# Shaping a minibinder for an archaeal formiminotransferase subdomain

The binder covers a largely hydrophobic surface made of a helix, a neighbouring strand edge and the loops around them. This surface belongs to an archaeal formiminotransferase C-terminal subdomain domain-containing protein, possibly one domain of a longer chain.

Target: MNLRDVEQCPMHVAFEACKSIASDHGIEVPGSELVGLVPLSAMLESGAWYADESTTDEDSIVLAAIQGLGLDQLGRFDPNERIIEYALKGALNQ

Starting binder: QSARLVWEFIDADDEEQIERSPEIPDDVKARIRAKKAGEGALVVNFNINGRREAIAIIDADGDDEDLADEIAELAARLRRVFDRLQ

Predicted starting complex, target first:
Amino acid sequence: MNLRDVEQCPMHVAFEACKSIASDHGIEVPGSELVGLVPLSAMLESGAWYADESTTDEDSIVLAAIQGLGLDQLGRFDPNERIIEYALKGALNQ
Amino acid sequence: QSARLVWEFIDADDEEQIERSPEIPDDVKARIRAKKAGEGALVVNFNINGRREAIAIIDADGDDEDLADEIAELAARLRRVFDRLQ
């Protein structure tokens, strides 16, 4: 079980709880924001929860997390800039 | 009227990040610093009407029961804030 440290915390659990509670008070929660970077494992965990069961491609799972958590609601969420492992990979390929 | 969650993944040994992270209470900063090197925390705030409210640490370095406790505390904080806004 990967729910035991920060890179593996299920963001979707917190997001859905917030949406549910806010809805009970008539408050809309259209999305979320990220300060800094996010570990890939956190995105994959939430993306696997939001994606349908036939989705196995990593890029598609990451997209499901972005859409499910509403991370692109204020502007573009670029995985290559915001996901730690992807940003490191890009820096090494220069 | 709408609200938005704000996520910040904080590495326990990145003291510059801990000090400059906005609106993290001192007791929350102390909890982050008490973690071992290489561990981290997910700090969750929400933003409603331009204010950041309610800060929770999702610090799942224990079992599933510890995670459930952290989510329950987040939910309780959210309910208190939303009750004040109604």

The binder's first strand pairs with the target's backbone at Glu33 and Val35, while its third helix lies along the target helix, from around Pro10 to His25. All structures and outcomes here are computed, and none has been confirmed by experiment.

Each mutant is compared with the parent, the best design so far. Swapped residues are always the binder's, and the residues they touch are the target's.

## 1. N47L + L78M

Leu78, in the third helix, rests on the target's Cys18 and Ile21, while Asn47 has no lasting contact. Predicted affinity rises, and this mutant becomes the parent. Met78 keeps both partners and adds Ala17, and Leu47 stays out of contact. Methionine's longer, flexible chain may fit the helix face better, though neither swap is tested alone.

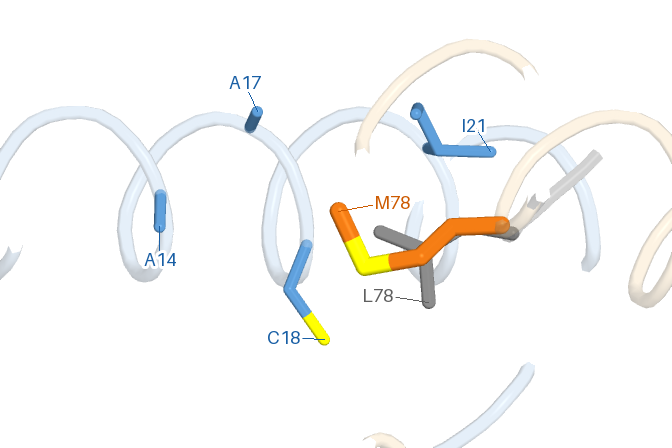
L78M beside target Ala14, Ala17, Cys18 and Ile21, with the old side chain gray, the new one orange and target residues blue. In every panel, a dashed line is a polar contact in that particular model; the text follows the consensus of the predictions, so the two can differ.

## 2. W7H + F9Q + A68N + Q86N

Trp7 covers the target's Met11, Ala14, Phe15, Ser32 and Leu34, and Phe9 sits among Met11, Leu34, Val38, Pro39 and Ala42. Gln86 touches His25, and Ala68 touches nothing. Predicted affinity falls sharply. The binder adopts another pose, in which none of the new residues holds a contact. Putting polar groups in place of two large hydrophobic rings probably removes the strand's anchorage.

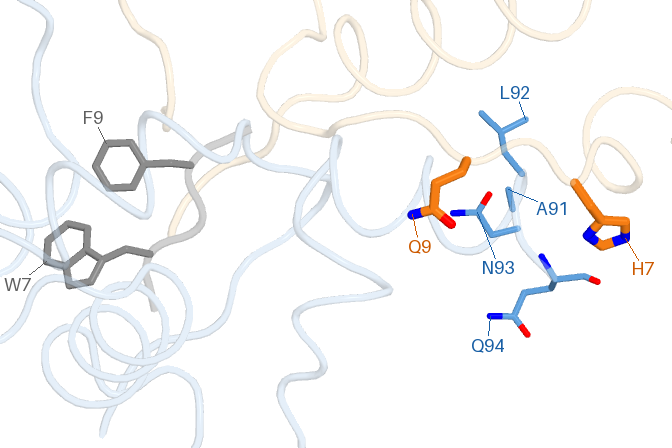
W7H + F9Q with the parent laid onto the mutant's pose, near target Ala91, Leu92, Asn93 and Gln94.

## 3. L5K + D64S + R79K + F82Y

Leu5 nestles against the target's Ala14, Phe15 and Cys18. Asp64 grazes Glu7 and Gln8, Arg79 leans on Ile21, and Phe82 meets Ile21, Ala22, His25 and Ile27. The result is a steep fall in predicted affinity. No reliable pose emerges, so new contacts cannot be read. Burying lysine's charge at position 5 is a plausible cause.

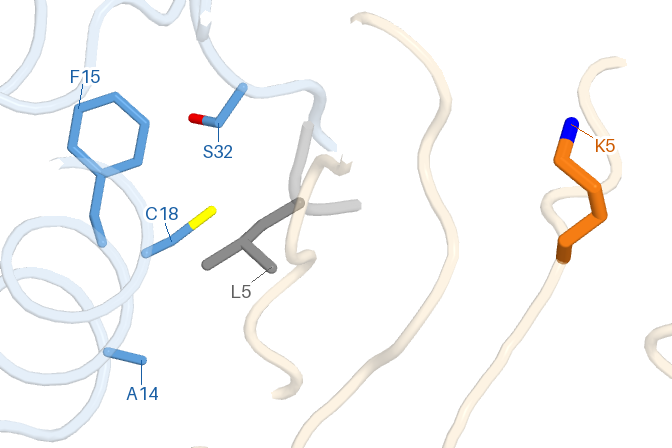
L5K laid onto the parent's pose, with target Ala14, Phe15, Cys18 and Ser32.

## 4. W7F + A41F + L67R

Besides its broad packing, Trp7 hydrogen-bonds to the target's Ser32. Leu67 only brushes Glu7, and Ala41 has no partner. Predicted affinity rises, and all three swaps carry forward. Phe7 packs against just Met11 and Ser32 but preserves the strand pairing, and Phe41 makes no contact. Arg67 donates a hydrogen bond to the backbone of Gln8, which may contribute. Tryptophan's wider coverage appears dispensable.

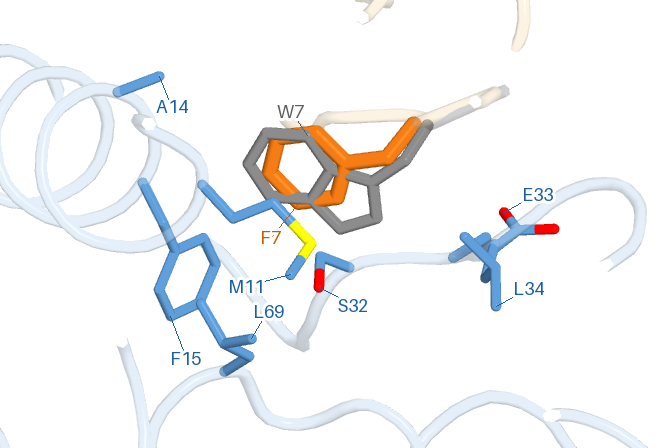
W7F with target Met11, Ala14, Phe15, Ser32 and Leu34.

## 5. L5V + D64S + R67L

In the parent, Leu5 contacts the target's Ala14, Phe15 and Cys18, Arg67 bonds to Gln8, and Asp64 skims Asp5 and Val6. Here predicted affinity falls. Val5 no longer reaches Ala14, Ser64 loses touch, and Leu67 trades the hydrogen bond for packing on Pro10. Either the shorter side chain at 5 or the missing bond could be responsible.

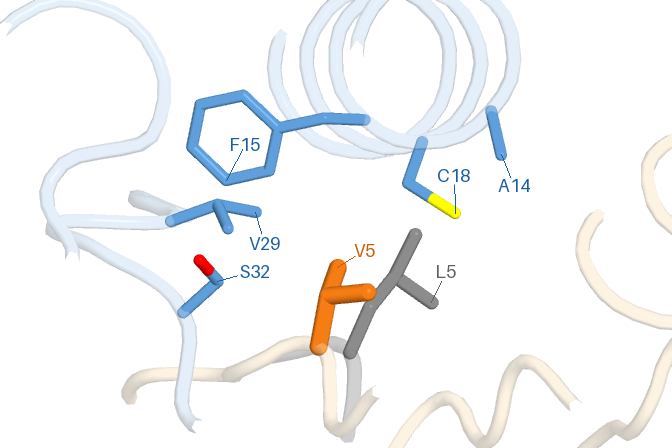
L5V with target Ala14, Phe15 and Cys18.

## 6. L5N + F82W

Leu5 lies against the target's Ala14, Phe15 and Cys18, and Phe82 against Ile21, Ala22, His25 and Ile27. Predicted affinity falls a long way. Asn5 retains its backbone bond but packs only on Cys18. Trp82 keeps the same partners, although the binder's Asp83 loses its bond to His25. A polar amide probably suits the oily site at 5 poorly.

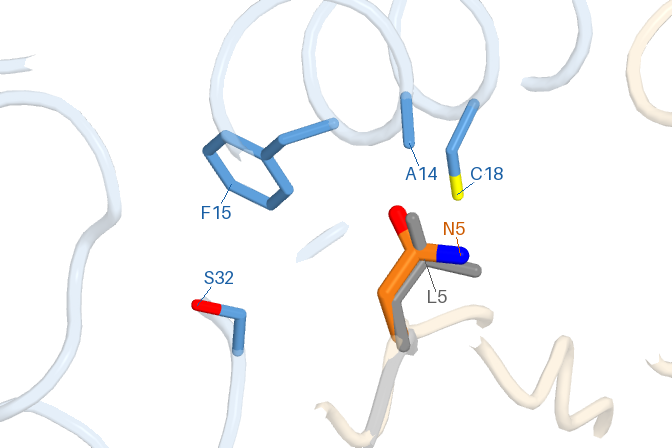
L5N with target Ala14, Phe15, Cys18 and Ser32.

## 7. L5F + I58L + A68G + L74M

Leu5 occupies its site by the target's Phe15, Ile58 packs on Pro10, Leu74 grazes Ala14, and Ala68 is free of the target. This mutant shows a large fall in predicted affinity. Phe5 adds Ser32 and Met74 reaches Cys18, but Leu58 slips off Pro10, as does the binder's Leu42. The ring may be too bulky, and glycine may destabilize the helix.

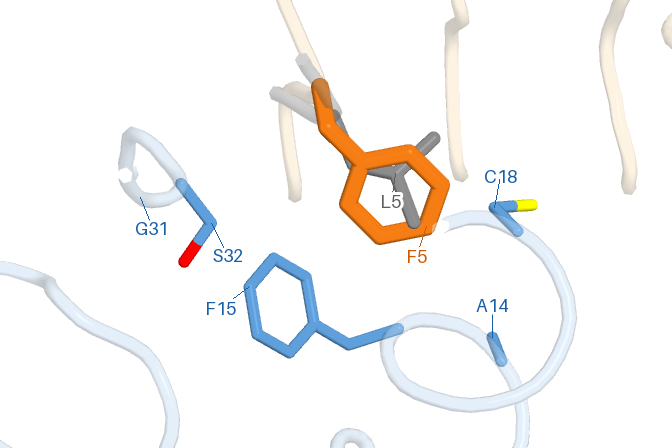
L5F with target Ala14, Phe15, Cys18, Gly31 and Ser32.

## 8. R4P + F7M + L42F + F82I

Arg4 forms a salt bridge with the target's Glu33. Phe7 touches Met11 and Ser32, Leu42 touches Pro10 and Met11, and Phe82 covers the helix end around His25. Predicted affinity falls heavily. The salt bridge disappears, Met7 loses Ser32, and Ile82 loses Ala22 and Ile27. Phe42 gains Ala42, while the binder's Phe9 loses much of its packing. Proline may distort the strand, and Phe42 may crowd Phe9.

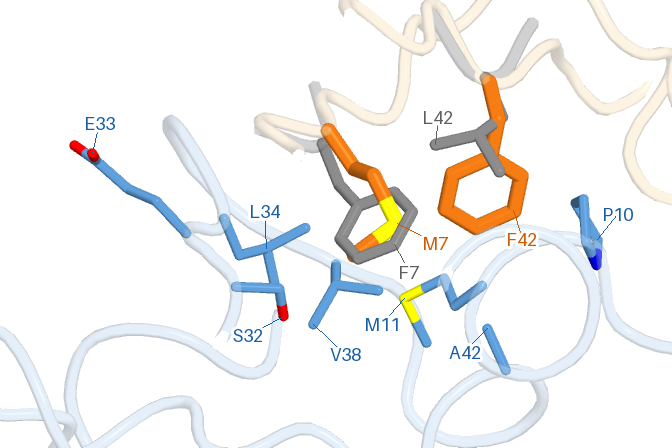
F7M + L42F with target Pro10, Met11, Ser32, Leu34, Val38 and Ala42.

## 9. I32L + G40L + N45I + V81A

None of these four residues has a lasting contact with the target. Predicted affinity rises, making this mutant the parent. Leu40 just reaches the target's Pro39, and the binder's Pro22 now packs on Val35. Such modest changes do not clearly explain the gain, which might come from a better-stabilized binder fold.

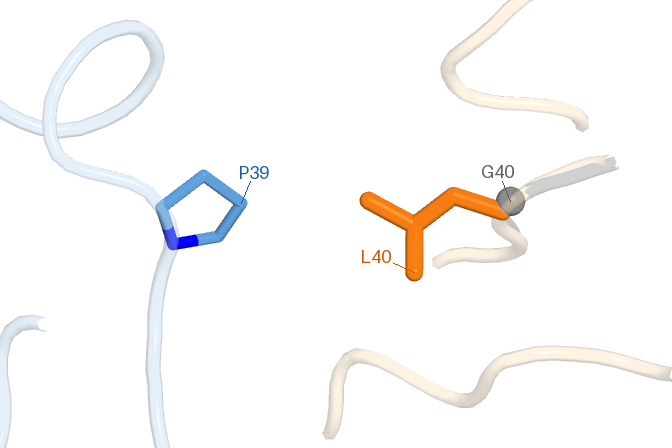
G40L beside target Pro39.

## 10. I55V + M78L

Met78 spans the target's Ala17, Cys18 and Ile21, whereas Ile55 makes no contact. With these swaps, predicted affinity falls. Leu78 gives up Ala17, and Val55 remains out of contact. This mirrors the first mutant and supports methionine at 78, although a second swap is again present.

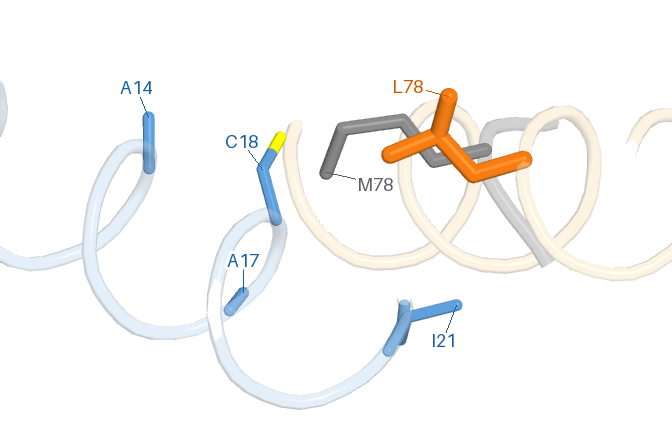
M78L with target Ala14, Ala17, Cys18 and Ile21.

## 11. A3M + I58K + D83N

Ala3 makes a backbone hydrogen bond with the target's Glu28, Ile58 rests on Pro10, and Asp83 bonds to His25. Predicted affinity falls markedly. Met3 packs on Cys18 and Val29 but loses the backbone bond, Lys58 leaves Pro10, and Asn83 keeps its bond. A shifted strand end or a charge replacing hydrophobic packing could explain the loss.

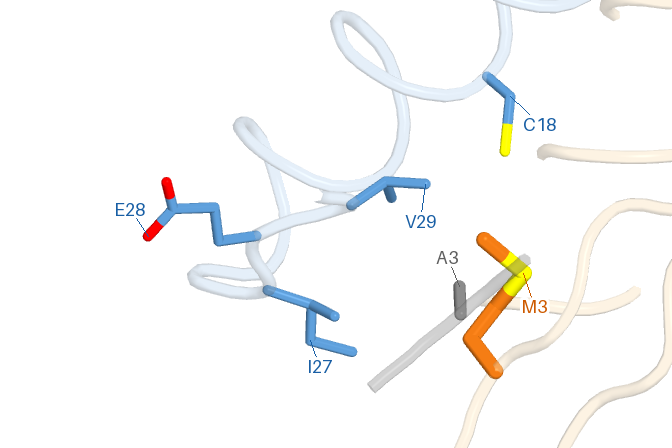
A3M with target Cys18, Ile27, Glu28 and Val29.

## 12. I57V + A60V + E65D + F82L

Only Phe82 touches the target, at Ile21, Ala22, His25 and Ile27. Predicted affinity holds steady, so the parent stays. Leu82 keeps all these partners, and the other positions remain out of contact. The site seems to need a well-fitting hydrophobic group, which need not be aromatic.

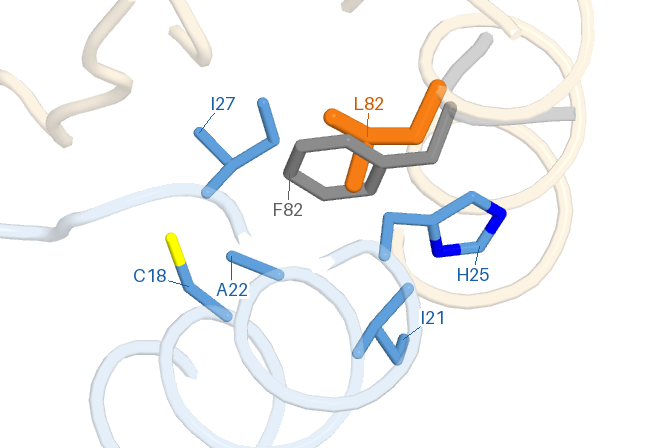
F82L with target Ile21, Ala22, His25 and Ile27.

## 13. V6K + P22V + I71Y + L74F

Val6 packs on the target's Glu33, Pro22 on Val35, and Ile71 on Pro10 and Val13, while Leu74 skims Ala14. A large fall in predicted affinity follows. The pose changes: Lys6 and Val22 lose contact, Tyr71 keeps only Val13, and Phe74 meets Cys18. Two new rings may be more than the space between the helices can take.

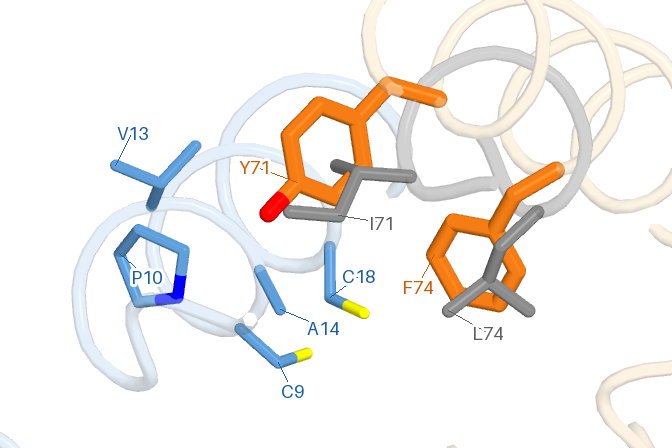
I71Y + L74F with target Pro10, Val13, Ala14 and Cys18.

## 14. I58N + I71E

Both isoleucines press on the target's Pro10, and Ile71 also touches Val13. Predicted affinity falls steeply. Asn58 moves to Gln8, Glu71 lies against Cys9 and Val13, and the binder's Leu42 also leaves Pro10. Proline's nonpolar ring offers polar side chains no hydrogen bond, so the loss of its hydrophobic cover is the likely cost.

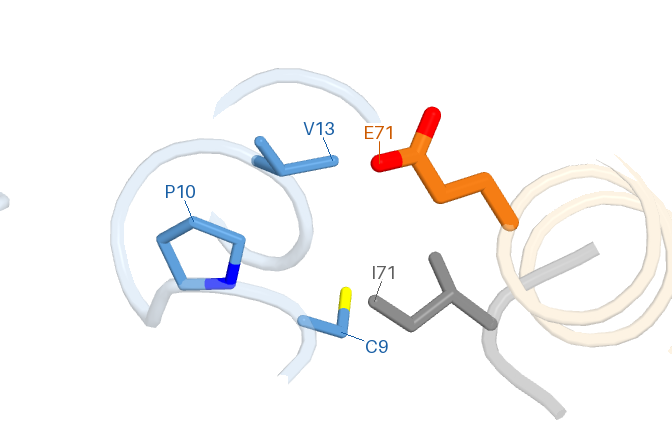
I71E with target Cys9, Pro10 and Val13.

## 15. F7W + P22A + L42R

Phe7 touches the target's Met11 and Ser32, Pro22 touches Val35, and Leu42 touches Pro10. Predicted affinity ends far below the parent's. Trp7 packs on Met11 and Ala14, and Ala22 loses contact. Arg42 bonds to the backbone of Cys9, while the binder's Ile58 and Ile71 both leave Pro10. Since earlier parents accommodate tryptophan, arginine's disruption of this cluster is the stronger suspect.

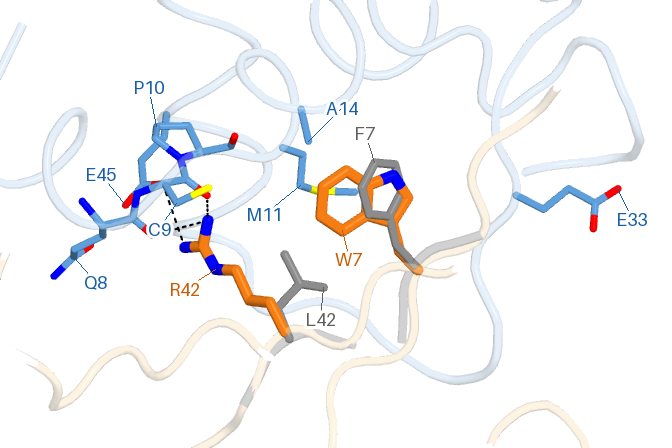
F7W + L42R with target Cys9, Pro10, Met11 and Ala14.

## 16. A12P + G62A + D83S

Asp83 hydrogen-bonds to the target's His25, and Ala12 and Gly62 sit in loops without contacts. There is essentially no change in predicted affinity, and the parent is kept. Ser83 only brushes His25, and the loop positions still touch nothing. This peripheral hydrogen bond probably contributes little.

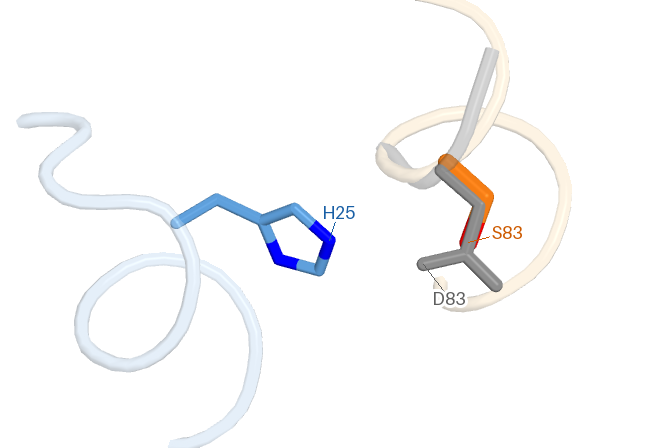
D83S beside target His25.

## 17. Q1V + F7V + F9V + I71W

Gln1 grazes the target's Ile27 and Glu28. Phe7 and Phe9 share Met11, with Phe9 extending to Leu34, Val38, Pro39 and Ala42, and Ile71 covers Pro10 and Val13. Predicted affinity falls substantially. Val1 packs on Ile27, but neither Val7 nor Val9 reaches Met11, and Trp71 exchanges Pro10 for Ala14. Backbone pairing at 7 survives, suggesting that pairing is insufficient without well-fitted side chains.

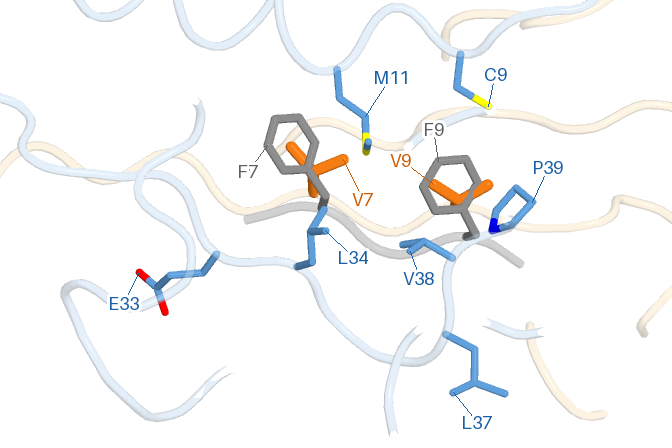
F7V + F9V with target Met11, Glu33, Leu34, Val38 and Pro39.

## 18. F9W + L40M + F46L

Phe9 fills the site between the target's Met11 and Val38, Leu40 skims Pro39, and Phe46 packs on Cys18. Predicted affinity is about level, leaving the parent in place. Trp9 gains Cys9 in place of Leu34, Met40 still skims Pro39, and Leu46 scarcely reaches Cys18. Position 9 apparently has room for either large ring.

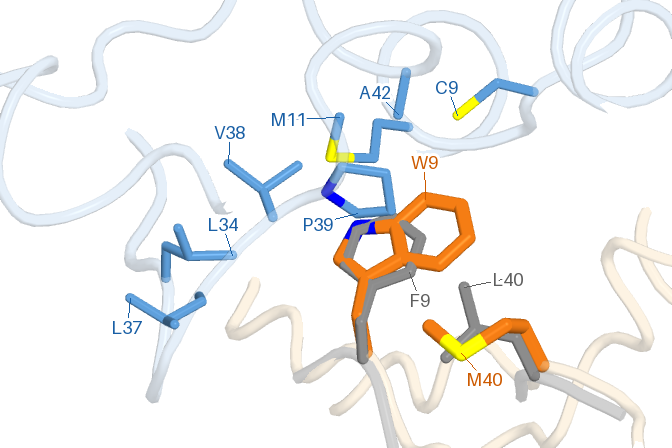
F9W + L40M with target Cys9, Met11, Leu34, Val38, Pro39 and Ala42.

## 19. L40V + D61N + L85I

Leu40 lightly touches the target's Pro39, Leu85 lightly touches Ile27, and Asp61 has no partner. Predicted affinity is effectively unchanged, and the swaps are not kept. Val40 loses contact, Asn61 gains none, and Ile85 packs more closely on Ile27. These rim positions seem tolerant of conservative changes.

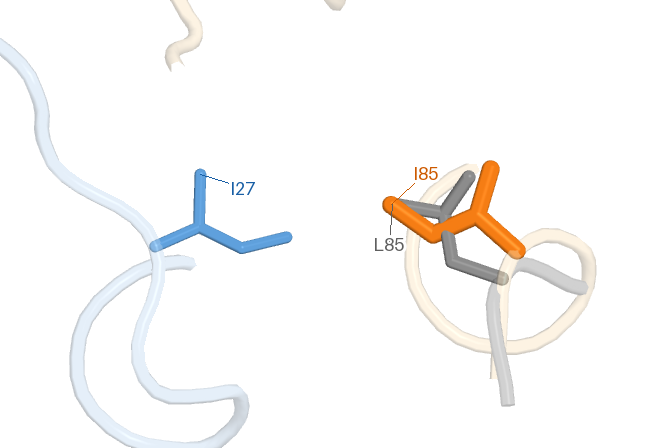
L85I beside target Ile27.

## What the predictions favor

The best design is mutant 9, which carries W7F + I32L + G40L + A41F + N45I + N47L + L67R + L78M + V81A. Its modelled interface is confident, and its predicted affinity is far above that of the start.

Final binder: QSARLVFEFIDADDEEQIERSPEIPDDVKARLRAKKAGELFLVVIFLINGRREAIAIIDADGDDEDRADEIAELAARMRRAFDRLQ

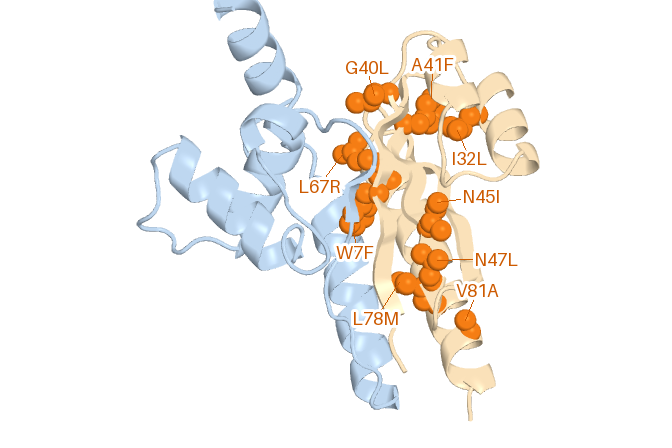
The final complex, with the target pale blue, the binder pale orange and side chains that differ from the start as orange spheres.

Because swaps come in groups, preferences at single positions remain inferences. The predictions favor a first strand paired with the target's Glu33 and Val35, with binder Arg4 bridging to Glu33. Binder position 5 suits leucine, against target Ala14, Phe15 and Cys18. Positions 7 and 9 suit large aromatic rings around target Met11.

Target Pro10 is best covered by aliphatic side chains, here binder Leu42, Ile58 and Ile71. Further along the target helix, the predictions favor methionine at binder position 78 and phenylalanine or leucine at 82.

They disfavor polar or charged groups in these hydrophobic sites, valine in place of the strand's rings, proline at binder position 4, and bulky rings at 5, 42 or 71. Extra contacts at one position are worth little if they displace the packing around it.